# Side-chain replacements in a nanobody against complement C3

How does a binder hold a surface that is both acidic and oily? This site on the NTR domain of human complement C3 sets carboxylates, which need water or polar partners, beside an aromatic ring and other nonpolar groups, which tend to prefer burial. A nanobody has to accommodate both at once.

Target sequence: CFIQKSDDKVTLEERLDKACEPGVDYVYKTRLVKVQLSNDFDEYIMAIEQTIKSGSDEVQVGQQRTFISPIKCREALKLEEKKHYLMWGLSSDFWGEKPNLSYIIGKDTWVEHWPEEDECQDEENQKQCQDLGAFTESMVVFGC

Starting nanobody: EVQLVESGGGLVQPGGSLTLSCAASGFTFSDYVMAWYRQAPGKKRELVAGINDEDSTFYADSVKGRFTISRDNAKNSVYLQMNSLRAEDTAVYYCAATSRNSLSSSLMQYWGQGTLVTVSS

This is the structural model for those sequences.
Amino acid sequence: CFIQKSDDKVTLEERLDKACEPGVDYVYKTRLVKVQLSNDFDEYIMAIEQTIKSGSDEVQVGQQRTFISPIKCREALKLEEKKHYLMWGLSSDFWGEKPNLSYIIGKDTWVEHWPEEDECQDEENQKQCQDLGAFTESMVVFGC
Amino acid sequence: EVQLVESGGGLVQPGGSLTLSCAASGFTFSDYVMAWYRQAPGKKRELVAGINDEDSTFYADSVKGRFTISRDNAKNSVYLQMNSLRAEDTAVYYCAATSRNSLSSSLMQYWGQGTLVTVSS
């Protein structure tokens, strides 16, 4: 359904290599605003809080976008409203046309919970938070 | 033909300093992102520092405040000043270059052969 390593050893190098693979169109920090469940697919309304890598969608910080996912992925995703996420995906994973473009959460979409600032003080999250910061700095200053 | 040649490695005591150099040829040096990676025995290669064509820099958290990357476009060279060295800094250090705006190791176009730095008392 999507790419998320379940072990705690995802490295800065692995994030950089994966986010820069051919076909990766966008890299965002998002906040989940609303989950809209349906009989056909789930909709996740994400506020785009940072465009770490801008893609073909010319979204600006603060705008919202719909990410859609097959219902079978609901339990694996476990996305929670008000939480933040690192997300990247392919240029081929769009549904519809501008201005009503939706993002598809597919098998090559990266979806990773971005711990809250207070959660980053916990020992178990410190490395992830450091690596997410370094990833963002590298992507913003150097790109792909 | 492109060459990246590292130099300046050696044996140094903890707390000491060392300067690594990487001389480049065969490409328009001023247009390239330059980076230093290192690999200790039995460990994965890791990014240490990078510098782009506008002299913006990046440092891994493990070396921030101790290492400084710089470039000299007139000499086609990139340098890594390493201060306050620790045993954990023992590794082979590699110079790498890419015309892409990236510090992803998979997008590095050219690699040097490496220079060994050993930090031991």
């Amino acid at each position: 359904c999507f790419i998320q390593k379940s072990d705690d050893k995802v490295t800065l190098e692995e994030r950089l290599d994966k986010a820069c693979e051919p076909g990766v169109d966008y890299v965002y920090k998002t906040r989940l605003v609303k989950v809209q469940l349906s009989n056909d697919f789930d909709e996740y309304i994400m506020a785009i809080e940072q465009t770490i890598k801008s893609g073909s969608d010319e979204v600006q910080v603060g705008q919202q976008r719909t990410f859609i996912s097959p219902i079978k992925c609901r339990e694996a995703l476990k996305l929670e409203e008000k939480k933040h996420y690192l997300m990247w995906g392919l240029s081929s994973d769009f549904w519809g046309e501008k201005p009503n473009l939706s993002y598809i959460i597919g098998k090559d979409t990266w979806v990773e919970h971005w711990p809250e600032e207070d959660e980053c003080q916990d020992e178990e999250n410190q490395k992830q938070c450091q690596d997410l910061g370094a990833f963002t700095e590298s992507m913003v200053v150097f790109g792909c | 033909e492109v060459q990246l040649v590292e130099s300046g490695g050696g044996l140094v005591q903890p707390g000491g300093s060392l300067t690594l150099s990487c001389a480049a040829s065969g490409f328009t040096f001023s247009d390239y992102v330059m980076a230093w990676y290192r690999q200790a025995p039995g460990k994965k290669r890791e990014l240490v520092a990078g510098i782009n064509d506008e002299d913006s820099t990046f440092y891994a958290d493990s070396v921030k405040g101790r290492f400084t990357i710089s470039r000299d476009n007139a000499k086609n060279s990139v340098y890594l000043q390493m201060n306050s060295l620790r045993a954990e800094d023992t590794a082979v250090y590699y110079c790498a270059a890419t015309s892409r705006n990236s510090l992803s190791s998979s997008l590095m176009q050219y690699w040097g052969q490496g220079t060994l730095v050993t930090v031991s008392s």

Every structure and binding effect here is computed, not measured. Residues are numbered sequentially along each chain, without an antibody numbering scheme. Each mutant is made from, and compared with, the incumbent, the best design so far.

## S106→K

Q: Binder S106, in CDR3, only grazes target D17. Does predicted binding go up, go down or stay flat with S106→K?

A: Up, and this mutant becomes the incumbent. Lysine lies against D17, probably helped by its longer reach and a positive charge suited to this acidic helix.

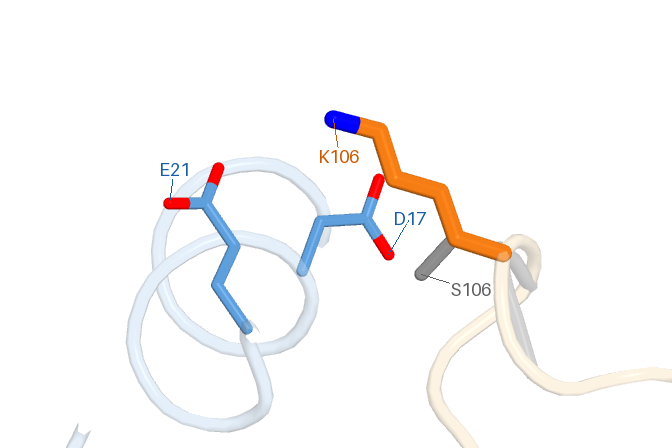
S106→K near target D17 and E21, with the old side chain gray, the new one orange and target residues blue. The close-ups each come from a single predicted structure, whose polar contacts are dashed; the text follows the consensus of the predictions, so the two can differ.

## F58→N

Q: Binder F58, in CDR2, rests against target A134, E137, S138 and F142. Would F58→N hurt the binder's modelled grip?

A: Yes, it is predicted to weaken binding. Asparagine reaches only S138 and F142, binder K64 loses its salt bridge to E137, and framework contacts around target E13 rearrange. A small amide apparently cannot cover this helix as the ring does.

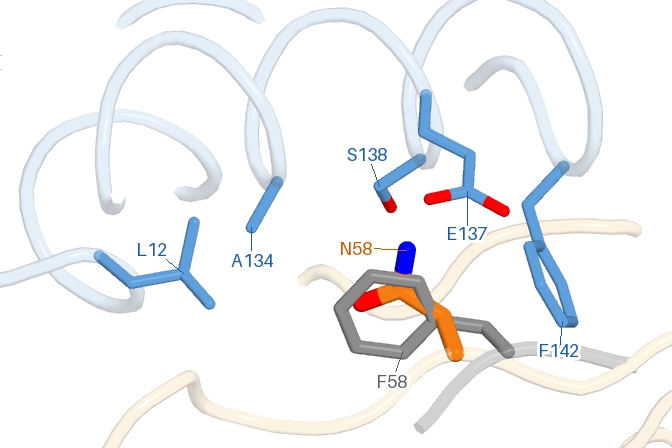
F58→N with target L12, A134, E137, S138 and F142.

## F58→V

Q: The incumbent keeps F58 across that same patch. Is F58→V a neutral change for predicted binding?

A: No, it is highly detrimental in the model, leaving no reliable placement on the target. Valine is hydrophobic too, so the ring's size and flat shape probably matter.

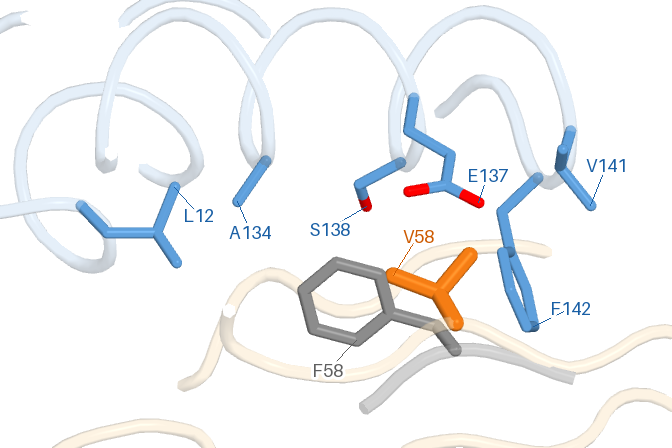
F58→V with target L12, A134, E137, S138, V141 and F142.

## S104→A

Q: Binder S104, in CDR3, hydrogen-bonds to target D17 and touches target C20. Does S104→A make the computed association less stable?

A: Yes, it is predicted to be far less stable, and the bound arrangement becomes uncertain. Alanine removes only the hydroxyl, which points to the D17 hydrogen bond as an anchor.

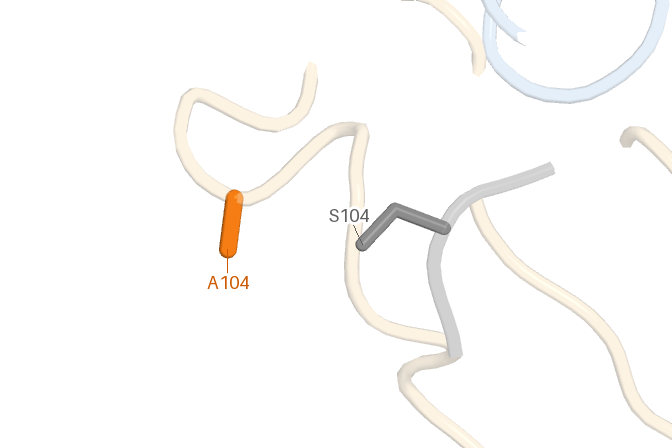
S104→A, with the old binder overlaid on the new pose and no target residue near enough to draw.

## N101→I

Q: Binder N101, in CDR3, shares a backbone-to-backbone hydrogen bond with target C144. Up, down or flat: how does N101→I affect predicted binding?

A: Sharply down, with no trustworthy complex to inspect. Isoleucine has the same backbone groups, so the old bond alone does not explain this. Its branched side chain may distort the loop.

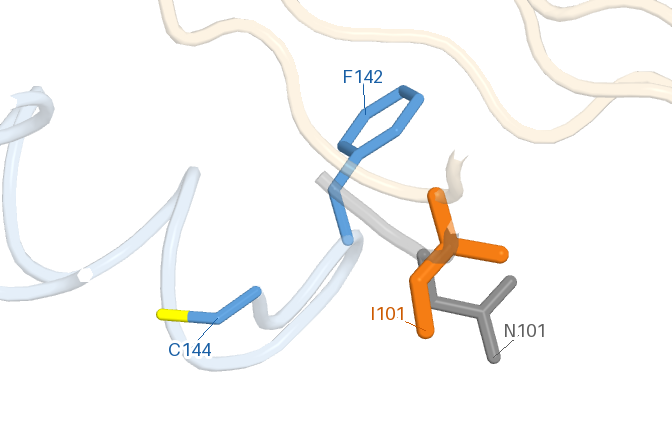
N101→I with target F142 and C144.

## S104→Y

Q: Binder S104 offers its hydroxyl to target D17, beside C20. Would S104→Y hurt the expected grip?

A: Yes, predicted binding weakens greatly, and the nanobody's position is in doubt. Tyrosine has a hydroxyl, but its bulky ring probably carries it too far out to replace serine's.

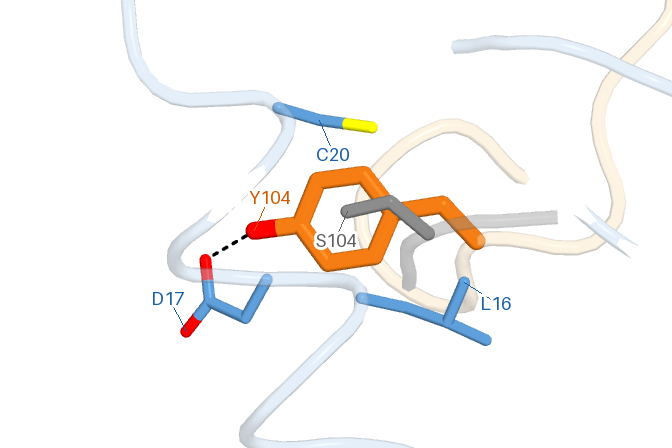
S104→Y with target L16, D17 and C20.

## S105→N

Q: Binder S105, in CDR3, hydrogen-bonds through its backbone to target D17. Is S105→N neutral as far as modelled binding goes?

A: No, the prediction is far worse and gives no dependable contacts. The larger amide may disturb the way this loop presents its backbone to D17.

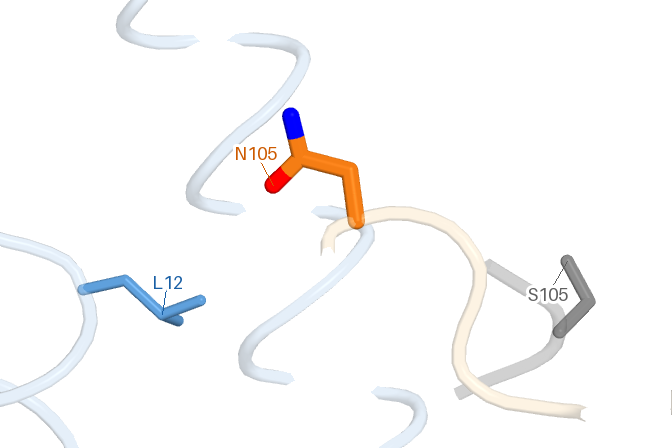
S105→N near target L12, with the old binder overlaid on the new pose.

## S104→H

Q: Binder S104 meets target D17 and C20 with a very short side chain. Does S104→H make the predicted association less stable?

A: Yes, much less stable in the model, with no convincing binding geometry. Histidine can form hydrogen bonds, but its ring probably fits poorly where serine sits.

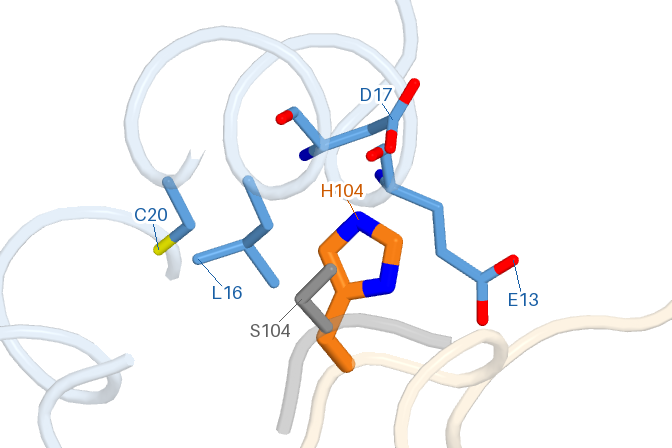
S104→H with target E13, L16, D17 and C20.

## L107→W

Q: Binder L107, in CDR3, lightly brushes target C20 and C144. Does L107→W send predicted binding up or down, or leave it flat?

A: Far down, and the modelled complex is unreliable. Light contact need not mean spare room: tryptophan may crowd the target or its own loop.

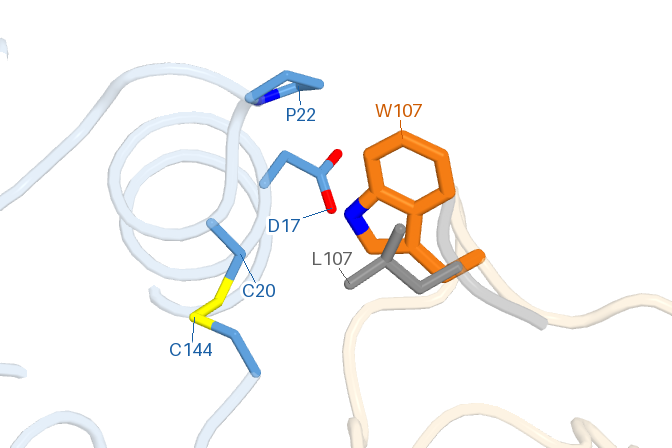
L107→W with target D17, C20, P22 and C144.

## S102→T

Q: Binder S102, in CDR3, sits against target C144. Would S102→T hurt the computed grip?

A: No, it is predicted to improve it slightly, and T102 joins K106 in the incumbent. Threonine keeps the C144 contact, while binder F58 now also reaches target L12. The extra methyl may steady the loop, though the local contacts show no clear cause.

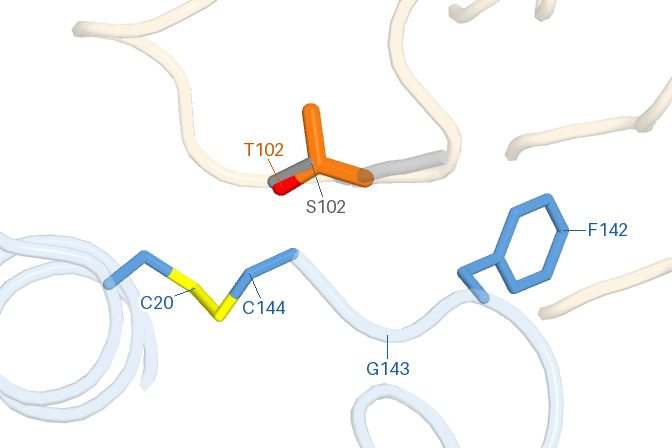
S102→T with target C20, F142, G143 and C144.

## K106→S

Q: In this incumbent, binder K106 lies along target D17 and forms a salt bridge with target E21. Is K106→S neutral for predicted binding?

A: No, it is computed to be detrimental, so lysine stays. Serine still touches D17 and bonds to it through the backbone, but the salt bridge disappears, as does binder R100's hydrogen bond to target C144. Together with S106→K, this suggests that a long, positive side chain suits the position.

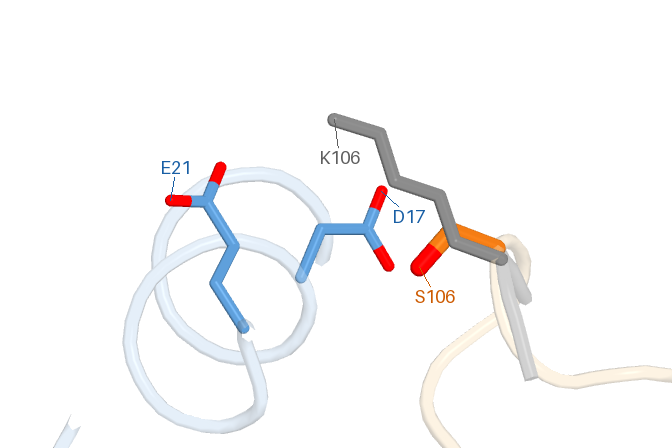
K106→S with target D17 and E21.

## S104→P

Q: Binder S104 still bonds to target D17 and contacts C20. Does S104→P make the modelled association less stable?

A: Yes, predicted stability falls steeply, and no bound position is credible. Proline lacks the hydroxyl and constrains the backbone, either of which could spoil the fit to D17.

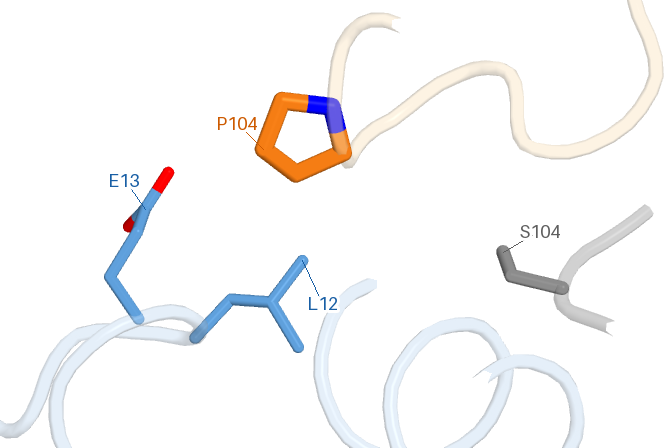
S104→P near target L12 and E13, with the old binder overlaid on the new pose.

## S105→R

Q: Binder S105 now hydrogen-bonds to target D17 through both backbone and side chain. Up, down or flat: what does S105→R do to predicted binding?

A: Down. Arginine forms salt bridges with target E13 and D17 and touches L16 and F142, but the nanobody shifts. Binder K44 loses its salt bridge to target E14, and binder L47 its backbone bond to E13. As with asparagine, a larger residue seems to disrupt the original fit, and the new charge pairs apparently do not compensate.

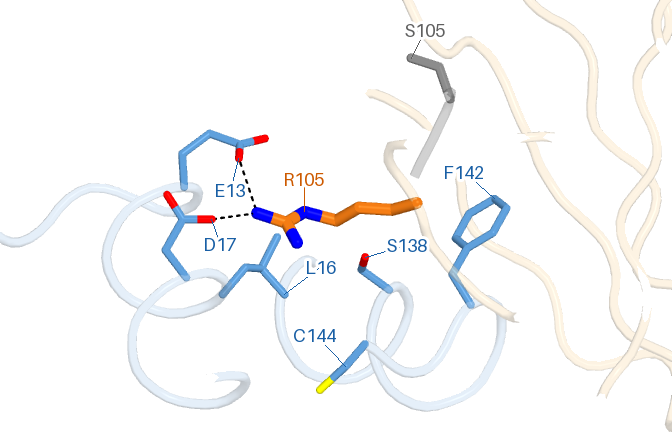
S105→R with target E13, L16, D17, S138, F142 and C144, the old binder overlaid on the new pose.

## L103→A

Q: Binder L103, in CDR3, leans on target F142. Would L103→A hurt the predicted grip?

A: Yes, modelled binding weakens severely, and the interface cannot be placed with confidence. Alanine is probably too short to cover the aromatic ring.

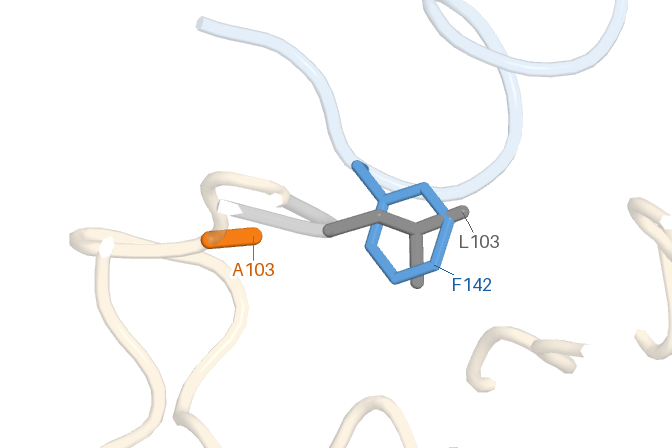
L103→A near target F142, with the old binder overlaid on the new pose.

## V33→T

Q: Binder V33, in CDR1, also touches target F142. Is V33→T a neutral change for computed binding?

A: No, it is predicted to be beneficial, and the replacement is carried forward. Threonine keeps the F142 contact, and binder T102 gains a hydrogen bond to the backbone of target G143. Swapping a methyl for a hydroxyl preserves valine's shape, and the benefit may come indirectly, through the seating of CDR3.

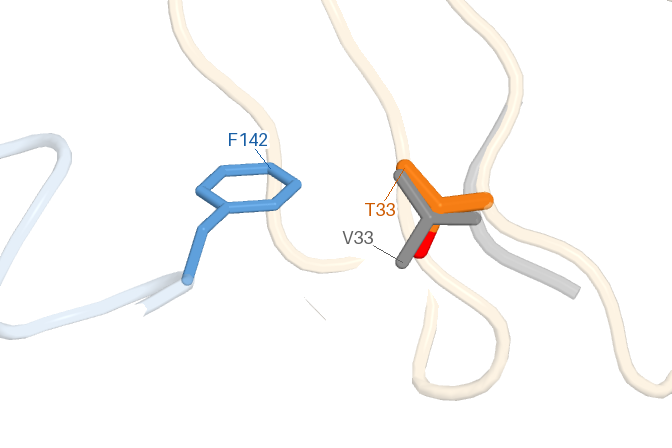
V33→T with target F142.

## S56→N

Q: Binder S56, in CDR2, makes only glancing contact with target V141 and F142. Does S56→N make the predicted association less stable?

A: Yes, slightly so in the model, and serine stays. Asparagine settles against V141 and binder K106 gains contacts, but binder T102 loses its bond to target G143. That loss may outweigh the gains, though so small a difference is hard to assign.

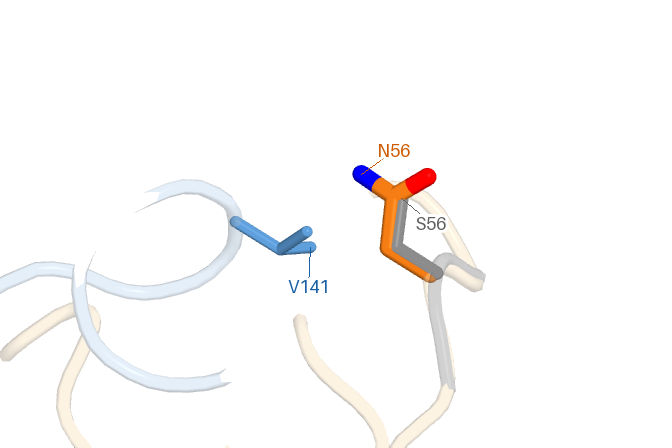
S56→N with target V141.

## V33→T + S102→T + S106→K

The best design overall combines these replacements. Its predicted binding is far better than the start's, and its interface is modelled with confidence.

Final nanobody: EVQLVESGGGLVQPGGSLTLSCAASGFTFSDYTMAWYRQAPGKKRELVAGINDEDSTFYADSVKGRFTISRDNAKNSVYLQMNSLRAEDTAVYYCAATSRNTLSSKLMQYWGQGTLVTVSS

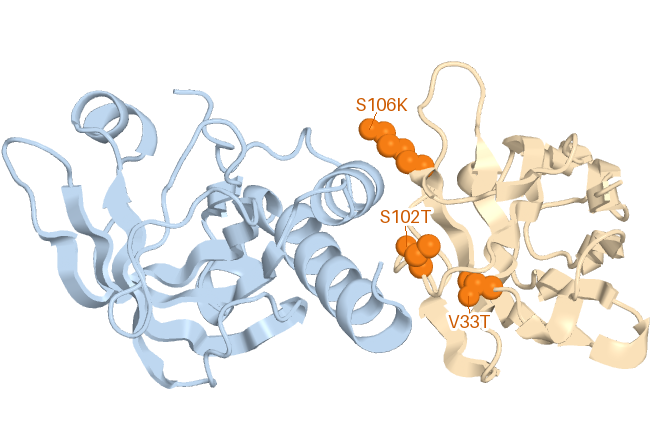
The final complex, with the target pale blue, the binder pale orange and side chains that differ from the start as orange spheres.

## What this target wants from a binder

On the acidic helix, the predictions favor small serines at binder positions 104 and 105 to hydrogen-bond with target D17, and lysine at 106 to reach target E21. The binder's framework lysines K44 and K64 add salt bridges to target E14 and E137, though neither is varied here.

Around target F142, they favor an aromatic ring at binder position 58, leucine at 103 and threonine at 33. Binder N101 and T102 hydrogen-bond to the backbone of the target's tail, with threonine only slightly preferred over serine at 102.

The models argue against shrinking binder F58 or L103, replacing S104, putting isoleucine at 101, or adding bulk at 105 or 107. Even a well-matched charge can lower predicted binding when it comes with a shift that breaks existing contacts.